Refining an antibody against a bacterial nucleotidyltransferase domain

An arginine in a helix near the target's C-terminus stands out at this site, because the starting antibody both rests against it and hydrogen-bonds to its backbone. The target is a bacterial polymerase beta nucleotidyltransferase domain-containing protein, and the binder is an antibody Fv. Every structure and binding outcome here is computed, and none comes from an experiment.

Target: MQIRERDLKILQAIFSRFASVRRVLLFGSRATGTARRASDIDLAVVAPEMSPSEWTELAEQVEESSIIYRIDLVRLDTLPEGTLKEYILREGIPIYQAGES

Starting design: VH: DVQLQESGPSLVKPSQTLSLTCSVTGDTTSFFFWSWIRKFPGNRLEYMGYVQLTGNSNYNPSLKSRISITRDTSKNQYYLDLNSVTTEDTATYYCANSNGEYWGQGTLVTVSA VL: DIVLTQSPATLSVTPGNSVSLSCRASQSIDLELHWYQQKSHESPRLLIKYADILVSGIPSRFRGRGRGTRFRLSINSVETEDFGMYFCQQIFKFPPTFGGGTKLEIK

Predicted complex (target, then binder):
């Protein structure tokens, strides 16, 4: 498992509190299977309707969680076109998707 | 390196429950969702729903309370239960991973009296 | 649900010629559209993700483009192995939905 199931449950619980979060992609070394011990968890959040204050609150909840690894959050829907966005879309693996409602 | 295979009955009577299993082999450490999709006669595809590795599921509202998608991670198996079937549920059923890169071979299920 | 309309329903082509398949969404889905190929008696095969990102192992003669509500799949110099059904899928809003498909057949 590139992410511990415990950490995945914590992250999904946090994301589910924000109706504006549509999807979250895992990217970076943990998505490609090249992660080393203590590698960062790189997450790209798709939330086109999220306000700046909601984004700040989401980031705070992730930072204050019990997850021991550093978590880097990127907001995918506001990234400019370019190599980073293309990389995330090419290599990213969905770890959370909002359901109907 | 990753293989998905559907198994279950090919014939189900109306009003019964259709139960299918998706068996997954190979390296799934980067896979977090397993989906069920069906293809009706006439080439119409319908996304039915998914189960996450954590056990949470989400379903197409068109199937409402008739559908259950569950998992057994110790067996690398994922299950579809579709209740109260009618002839309109006749379709080829596929399981797939979250990004659609891996699909099972599909299994045709006919619902007939 | 977001409706995807594919056109034409059937496209007849001589191998070696190039084609373009259309997918139109009932509302903006940004770039969140995938393209699949399905040959007779086979499972769907993912070709393009996120409108224009070619999946590893898919021939470079396949190209996707578009954003918003209008998307195209191009096949440069069609080969005999390319004949079959092509479906677009939106992943913008749950549940994901598929277009009705375009059948690519030999002329």
């Amino acid at each position: 498992m590139q992410i511990r199931e415990r950490d995945l449950k914590i992250l999904q619980a946090i994301f589910s509190r924000f109706a504006s979060v549509r999807r979250v992609l895992l990217f970076g070394s943990r998505a490609t299977g090249t992660a080393r011990r203590a590698s960062d968890i790189d997450l790209a959040v798709v939330a086109p309707e999220m306000s700046p204050s909601e984004w700040t609150e989401l980031a705070e909840q992730v930072e204050e969680s019990s997850i021991i690894y550093r978590i880097d959050l990127v907001r995918l829907d506001t990234l400019p076109e370019g190599t980073l966005k293309e990389y995330i879309l090419r290599e990213g693996i969905p770890i959370y998707q909002a359901g109907e409602s | 390196d990753v293989q998905l295979q559907e198994s279950g009955p090919s014939l189900v009577k109306p009003s019964q429950t259709l139960s299918l299993t998706c068996s997954v082999t190979g390296d799934t450490t980067s896979f977090f969702f397993w989906s069920w999709i069906r293809k009706f006669p006439g080439n119409r595809l319908e996304y039915m729903g998914y189960v996450q590795l954590t056990g949470n599921s989400n379903y197409n509202p068109s199937l409402k309370s008739r559908i259950s998608i569950t998992r057994d991670t110790s067996k690398n198996q994922y299950y579809l239960d579709l209740n109260s079937v009618t002839t309109e549920d006749t379709a080829t059923y596929y399981c797939a991973n979250s990004n659609g890169e891996y699909w099972g071979q599909g299994t045709l299920v006919t619902v007939s009296a | 649900d977001i409706v995807l309309t594919q056109s034409p329903a059937t496209l007849s082509v001589t191998p070696g010629n190039s084609v373009s398949l259309s997918c139109r969404a009932s509302q903006s889905i940004d770039l969140e559209l995938h393209w699949y190929q399905q040959k007779s008696h086979e499972s769907p095969r993912l070709l393009i993700k996120y409108a224009d990102i070619l999946v590893s192992g898919i021939p470079s003669r396949f190209r996707g483009r578009g954003r918003g509500t209008r998307f195209r799949l191009s096949i440069n110099s069609v080969e005999t192995e390319d004949f079959g059904m092509y479906f677009c899928q939106q992943i913008f809003k749950f549940p994901p939905t598929f277009g009705g498909g375009t059948k690519l057949e030999i002329k």

HC and LC mark the antibody's heavy and light chains, each numbered sequentially. At the start, the HC loops cover the target's N-terminal region and its strand from I93 to Q97, while the LC meets target R22, R23, L89 and that arginine, R90. Each mutant is made from the running best and compared with it.

Mutant 1. If we introduce HC S30R, F33Y and L53I, we see steady predicted binding. The arginine reaches target T32 and I93, where serine only brushed the surface. HC Y33 keeps the phenylalanine's contacts with target P94 and Q97, and position 53 trades target M1 for L8. The starting design remains the running best.

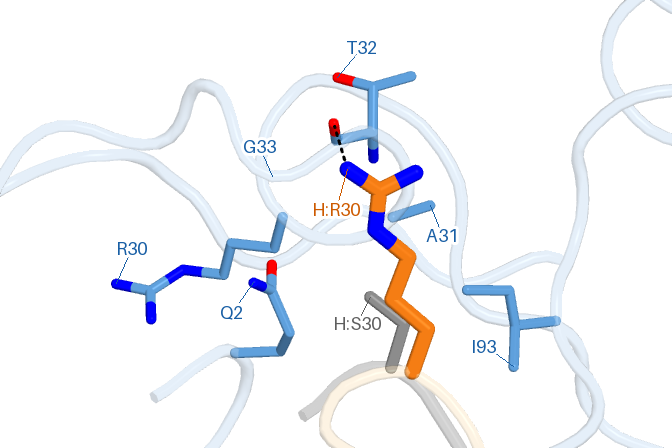
HC S30R near target T32 and I93, with the old side chain gray, the new one orange and target residues blue. Dashes in these pictures mark polar contacts in a single prediction; only those that persist from model to model count as bonds in the text.

Mutant 2. The predicted effect of HC S30R and L53I with LC P96Y is favorable. HC R30 lies along target A31 to G33 and hydrogen-bonds to the A31 backbone, while HC I53 touches both target M1 and L8. LC Y96 reaches target Q97, where proline had no lasting contact. These gains apparently outweigh losses at HC Y50 and P61, and all three mutations carry forward.

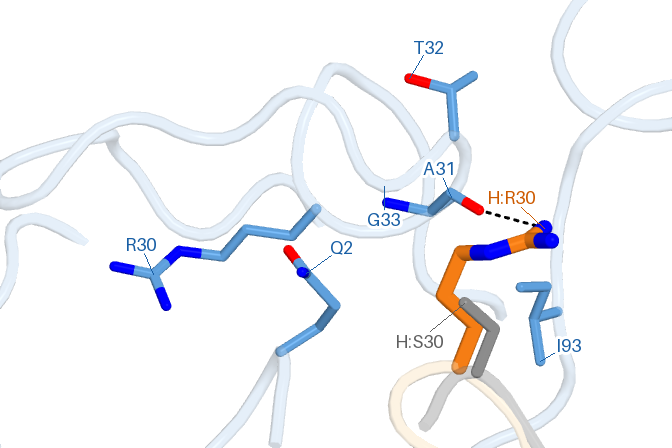
HC S30R beside target Q2, A31, T32, G33 and I93.

Mutant 3. When HC Q52H is introduced into the running best, modelled binding improves. Histidine keeps glutamine's hydrogen bond to target Q12, adds one to the I95 backbone and leans on L8. Its compact ring probably suits a spot needing both polar bonds and packing. We keep the mutation.

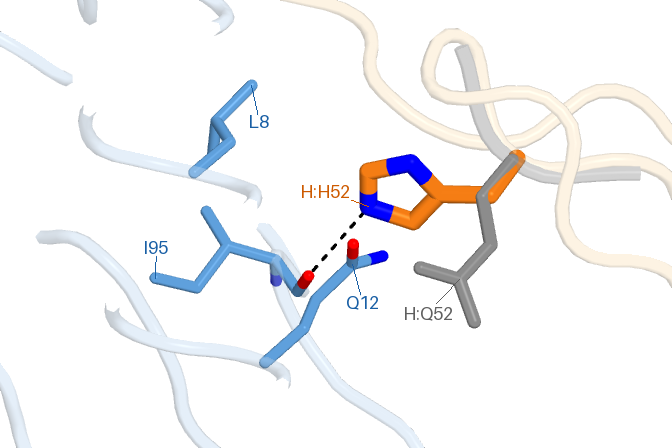
HC Q52H among target L8, Q12 and I95.

Mutant 4. If HC R30E is made with LC K49S and L54I, binding is expected to be far poorer. The complex cannot be modelled reliably, so only the old contacts guide us. Serine may be too short to replace LC K49 at the target R90 backbone, and the charge reversal may disturb the contact with target A31.

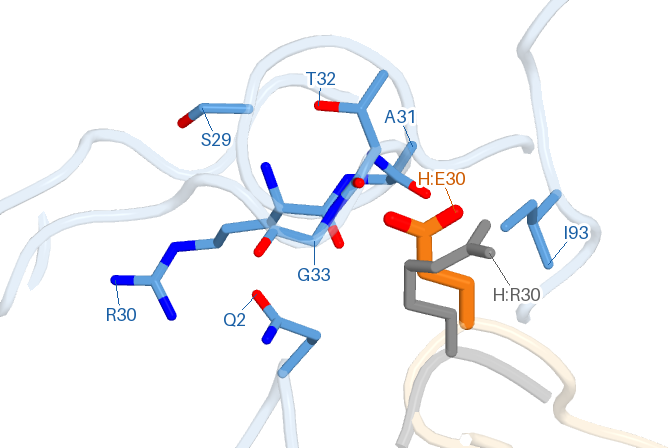
HC R30E overlaid on the earlier pose, near target Q2, A31 and T32.

Mutant 5. With HC N58H and LC L54E and F92D, we see much looser predicted binding, and no dependable structure. HC N58 only grazed the target's tail, whereas LC L54 bonded through its backbone to target R90 and LC F92 rested on target R22. Placing acids near arginines evidently does not guarantee a gain.

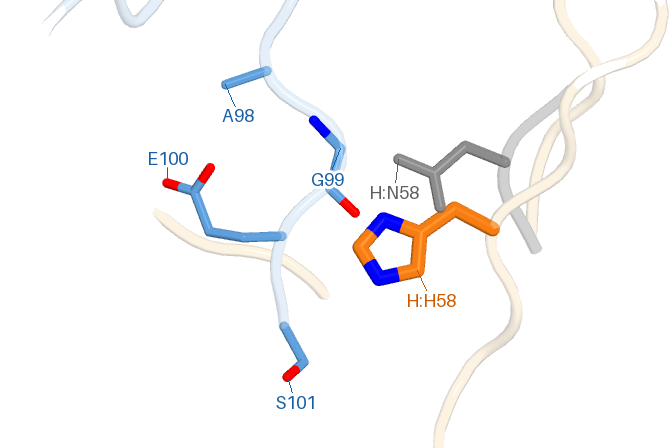
HC N58H near target A98, G99, E100 and S101.

Mutant 6. The computed effect of HC R30K, H52Q and N56G is detrimental. Lysine retains the bond to target A31, and glycine gives up only a faint touch on target Q12. Glutamine loses the histidine's contacts with target L8 and I95. That reverses mutant 3 and probably explains part of the decline.

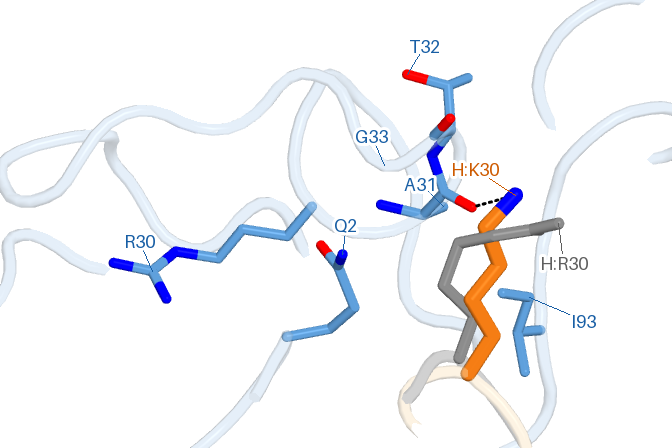
HC R30K beside target A31, T32 and I93.

Mutant 7. When LC F92Y is introduced, predicted binding holds steady. The ring stays against target R22 and the residue gains hydrogen bonds to it, but HC T29 loses its backbone bond to target Q2. The changes may cancel, and the running best stays as it is.

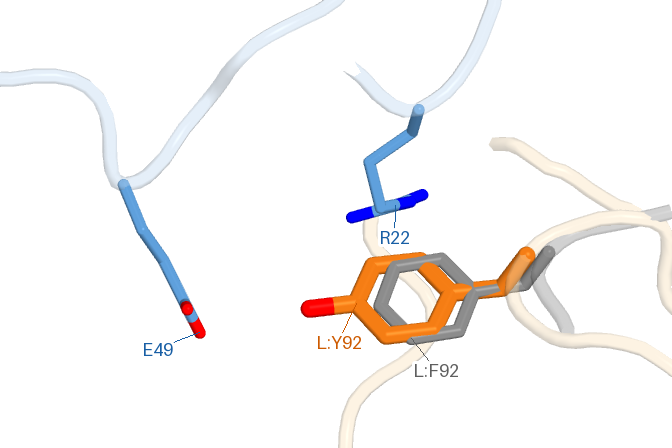
LC F92Y with target R22 and E49.

Mutant 8. If HC N56L is made with LC Y50S and I91V, binding is predicted to be much poorer. No trustworthy pose emerges. HC N56 had little contact, but LC Y50 covered target L89 and LC I91 pressed on target R23, so shrinking those side chains plausibly removes useful packing.

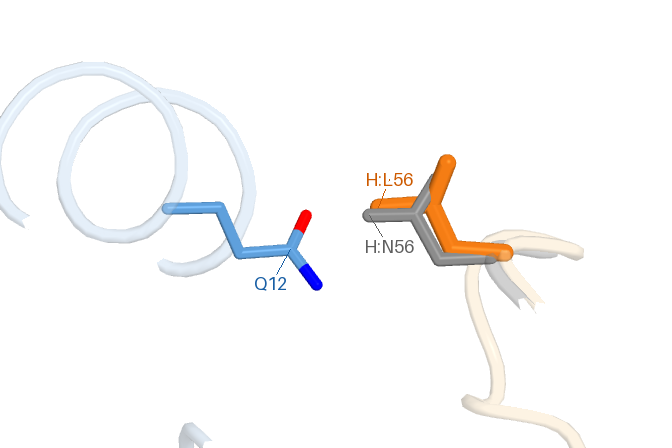
HC N56L overlaid on the earlier pose, near target Q12.

Mutant 9. If we introduce HC F33Y alone, we see far looser modelled binding. Phenylalanine lay along target P94 to Q97, and the mutant cannot be placed with confidence. The contacts do not explain why a hydroxyl costs so much here when mutant 1 carried it without net loss.

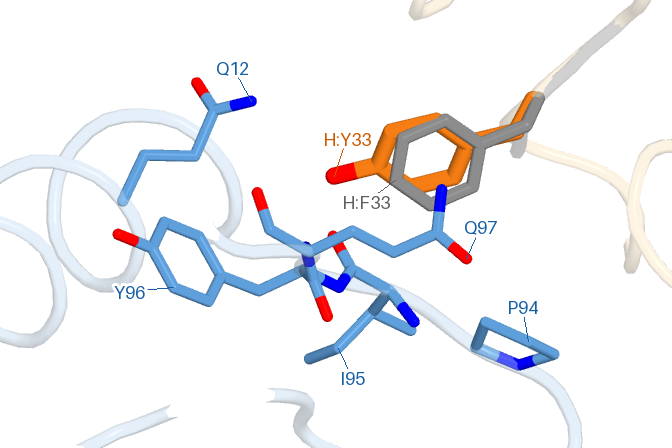
HC F33Y overlaid on the earlier pose, along target P94 to Q97.

Mutant 10. The predicted effect of HC R30Q, F33G and Y50A is strongly detrimental. Glutamine still bonds to the target A31 backbone, but glycine and alanine make no lasting contact. Removing both rings uncovers the target strand around Q97, the likeliest source of the loss.

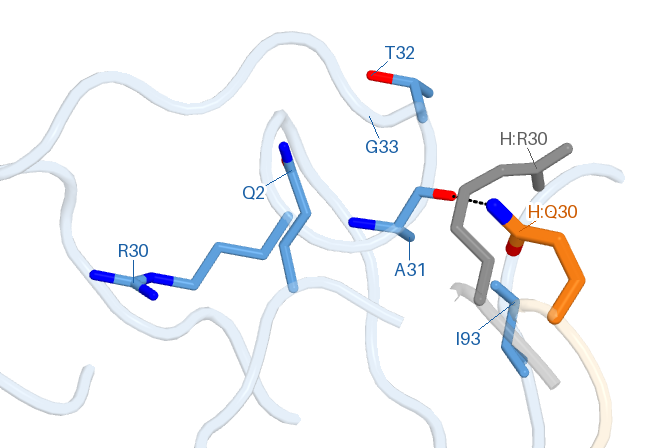
HC R30Q near target A31, T32 and G33.

Mutant 11. When HC T54R is introduced, computed binding declines sharply, leaving the pose uncertain. Threonine sat against target L8, K9 and Q12 and hydrogen-bonded to Q12. Arginine is probably too long for this snug place on the helix, and it brings positive charge close to K9.

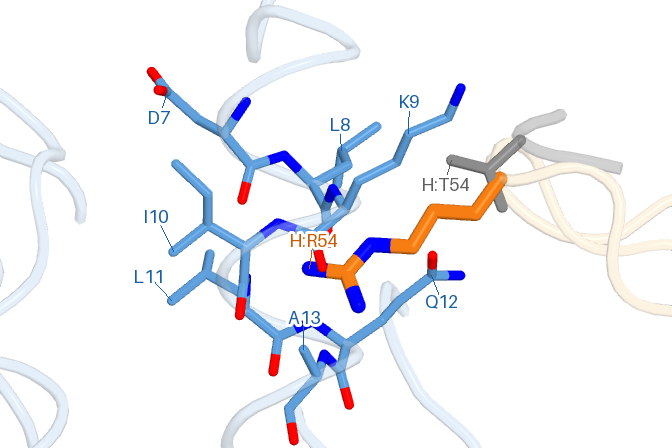
HC T54R overlaid on the earlier pose, near target L8, K9 and Q12.

Mutant 12. If HC I53D is made, binding is expected to be far poorer. Isoleucine nestled against target M1 and L8, whereas aspartate merely skims target E5. The likely cost is twofold: hydrophobic packing disappears, and one acid lands near another.

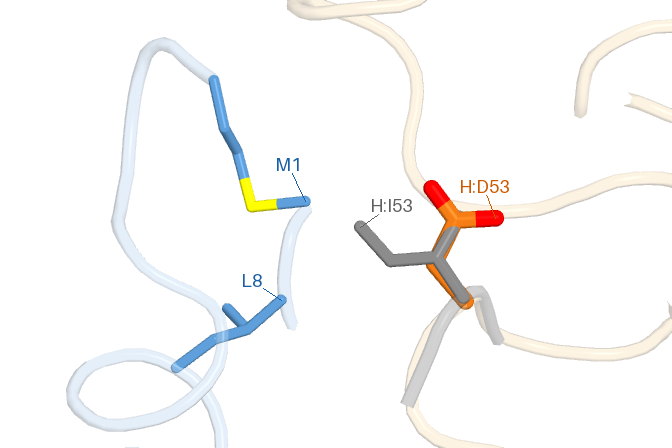
HC I53D beside target M1 and L8.

Mutant 13. With HC F32Y and N99Y and LC I91M, we see looser predicted binding. HC Y32 keeps target L8, I93 and I95 but loses M1 and L26, suggesting that a hydroxyl fits this greasy patch poorly. HC 99 still touches target P94. LC M91 keeps its backbone bond to target R23 but loses the packing, so the blame may be shared.

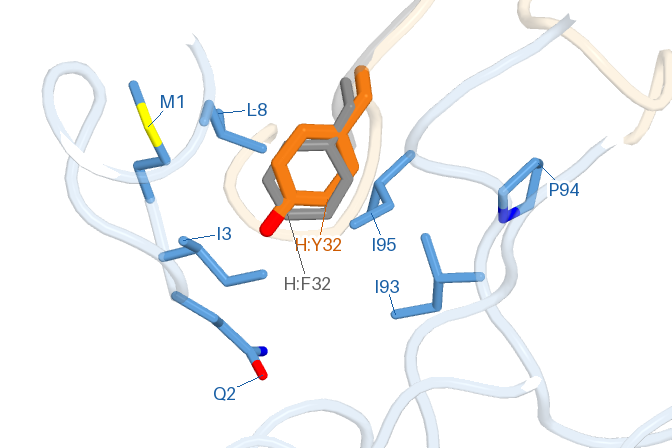
HC F32Y among target M1, L8, I93 and I95.

Mutant 14. The modelled effect of HC S98G with LC K49T and L54A is severely detrimental, with no reliable complex to inspect. HC S98 scarcely met target P94, while both LC residues bonded to target R90. As in mutant 4, losing the lysine's reach may matter, but neither mutant isolates it.

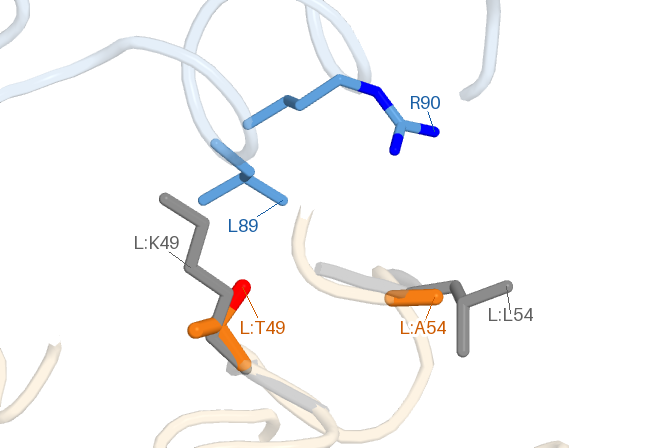
LC K49T and L54A overlaid on the earlier pose, near target L89 and R90.

Mutant 15. When HC R30A, Y50T and T54I are introduced, predicted binding holds steady. Alanine and threonine retain only faint contacts near target A31 and Q97, respectively. Isoleucine covers target L8, K9 and Q12 without the former hydrogen bond. Either the lost contacts are dispensable or the isoleucine compensates. We keep none of these mutations.

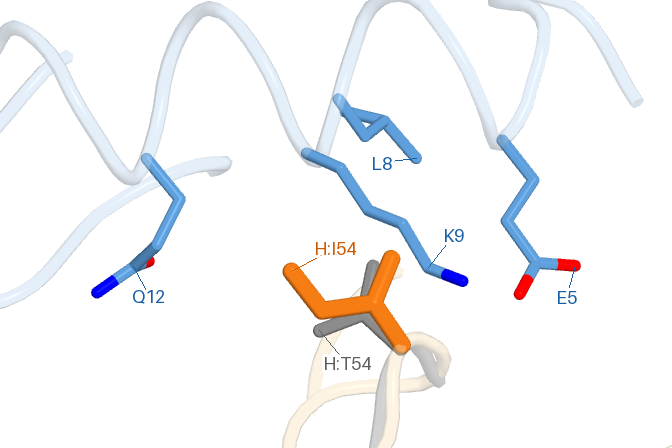
HC T54I beside target E5, L8, K9 and Q12.

Mutant 16. If LC Y96S is made, binding is predicted to be much poorer. Tyrosine hydrogen-bonded to target R23 and lay against Q97, and serine holds neither. Some HC contacts also slip, so the large ring may help seat the whole antibody.

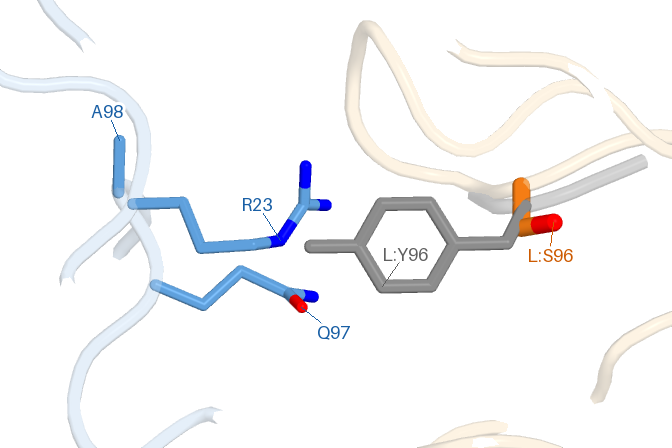
LC Y96S near target R23, Q97 and A98.

Mutant 17. If we introduce HC I53W and T54Y with LC K49F, we see far looser computed binding, and no settled pose. The large HC rings may crowd the target helix around L8. Phenylalanine also cannot reproduce the lysine's side-chain bond to target R90.

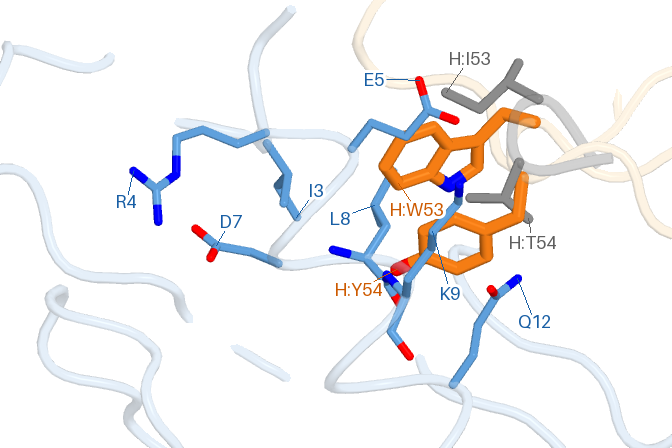
HC I53W and T54Y overlaid on the earlier pose, near target E5, L8, K9 and Q12.

Mutant 18. The predicted effect of HC F33Y and S98M with LC F92Y is favorable. HC Y33 keeps the strand packing and adds hydrogen bonds to target E100 and the backbone of target Y96 and Q97. HC M98 settles onto target P94, which serine hardly reached. LC Y92 bonds through its backbone to target R22, and LC E32 gains a salt bridge there, although LC Y96 loses its bond to target R23. Alone, F33Y was very harmful and F92Y neutral, so methionine may help accommodate HC Y33, but it is never tested singly. All three carry forward.

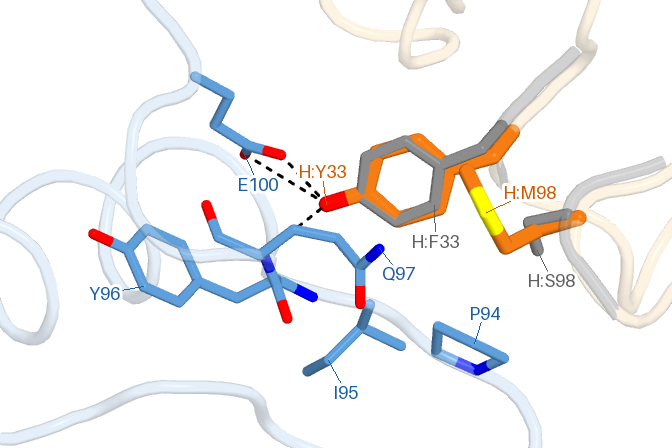
HC F33Y and S98M beside target P94 to Q97 and E100.

Mutant 18 is the overall best, with far better predicted binding than the start. It carries HC S30R, F33Y, Q52H, L53I and S98M, and LC F92Y and P96Y.

Final design: VH: DVQLQESGPSLVKPSQTLSLTCSVTGDTTRFFYWSWIRKFPGNRLEYMGYVHITGNSNYNPSLKSRISITRDTSKNQYYLDLNSVTTEDTATYYCANMNGEYWGQGTLVTVSA VL: DIVLTQSPATLSVTPGNSVSLSCRASQSIDLELHWYQQKSHESPRLLIKYADILVSGIPSRFRGRGRGTRFRLSINSVETEDFGMYFCQQIYKFPYTFGGGTKLEIK

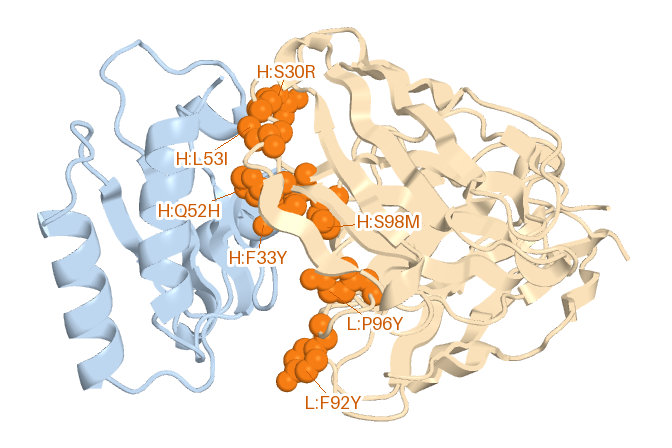
The final complex, with the target pale blue, the binder pale orange and side chains that differ from the start as orange spheres.

At the target's N-terminal end, the predictions favor moderately sized side chains: histidine at HC 52 to link Q12 with the I95 backbone, an aliphatic residue at HC 53 against M1 and L8, and threonine or possibly isoleucine at HC 54. Phenylalanine at HC 32 appears to suit the neighboring hydrophobic patch, while HC 30 seems more forgiving.

Along the target strand from P94 to Q97, they favor aromatic rings at HC 33 and LC 96, with tyrosine at HC 33 preferred only alongside HC M98 and LC Y92. Around the target's arginines, the favored design keeps acidic LC E32 by R22 and R23, and LC K49, Y50 and L54 by L89 and R90, though none of these is tested alone. The predictions argue against an acid at HC 53, bulky residues at HC 54, trimming the rings at HC 33 or LC 96, and assuming that a mutation behaves the same with different neighbors.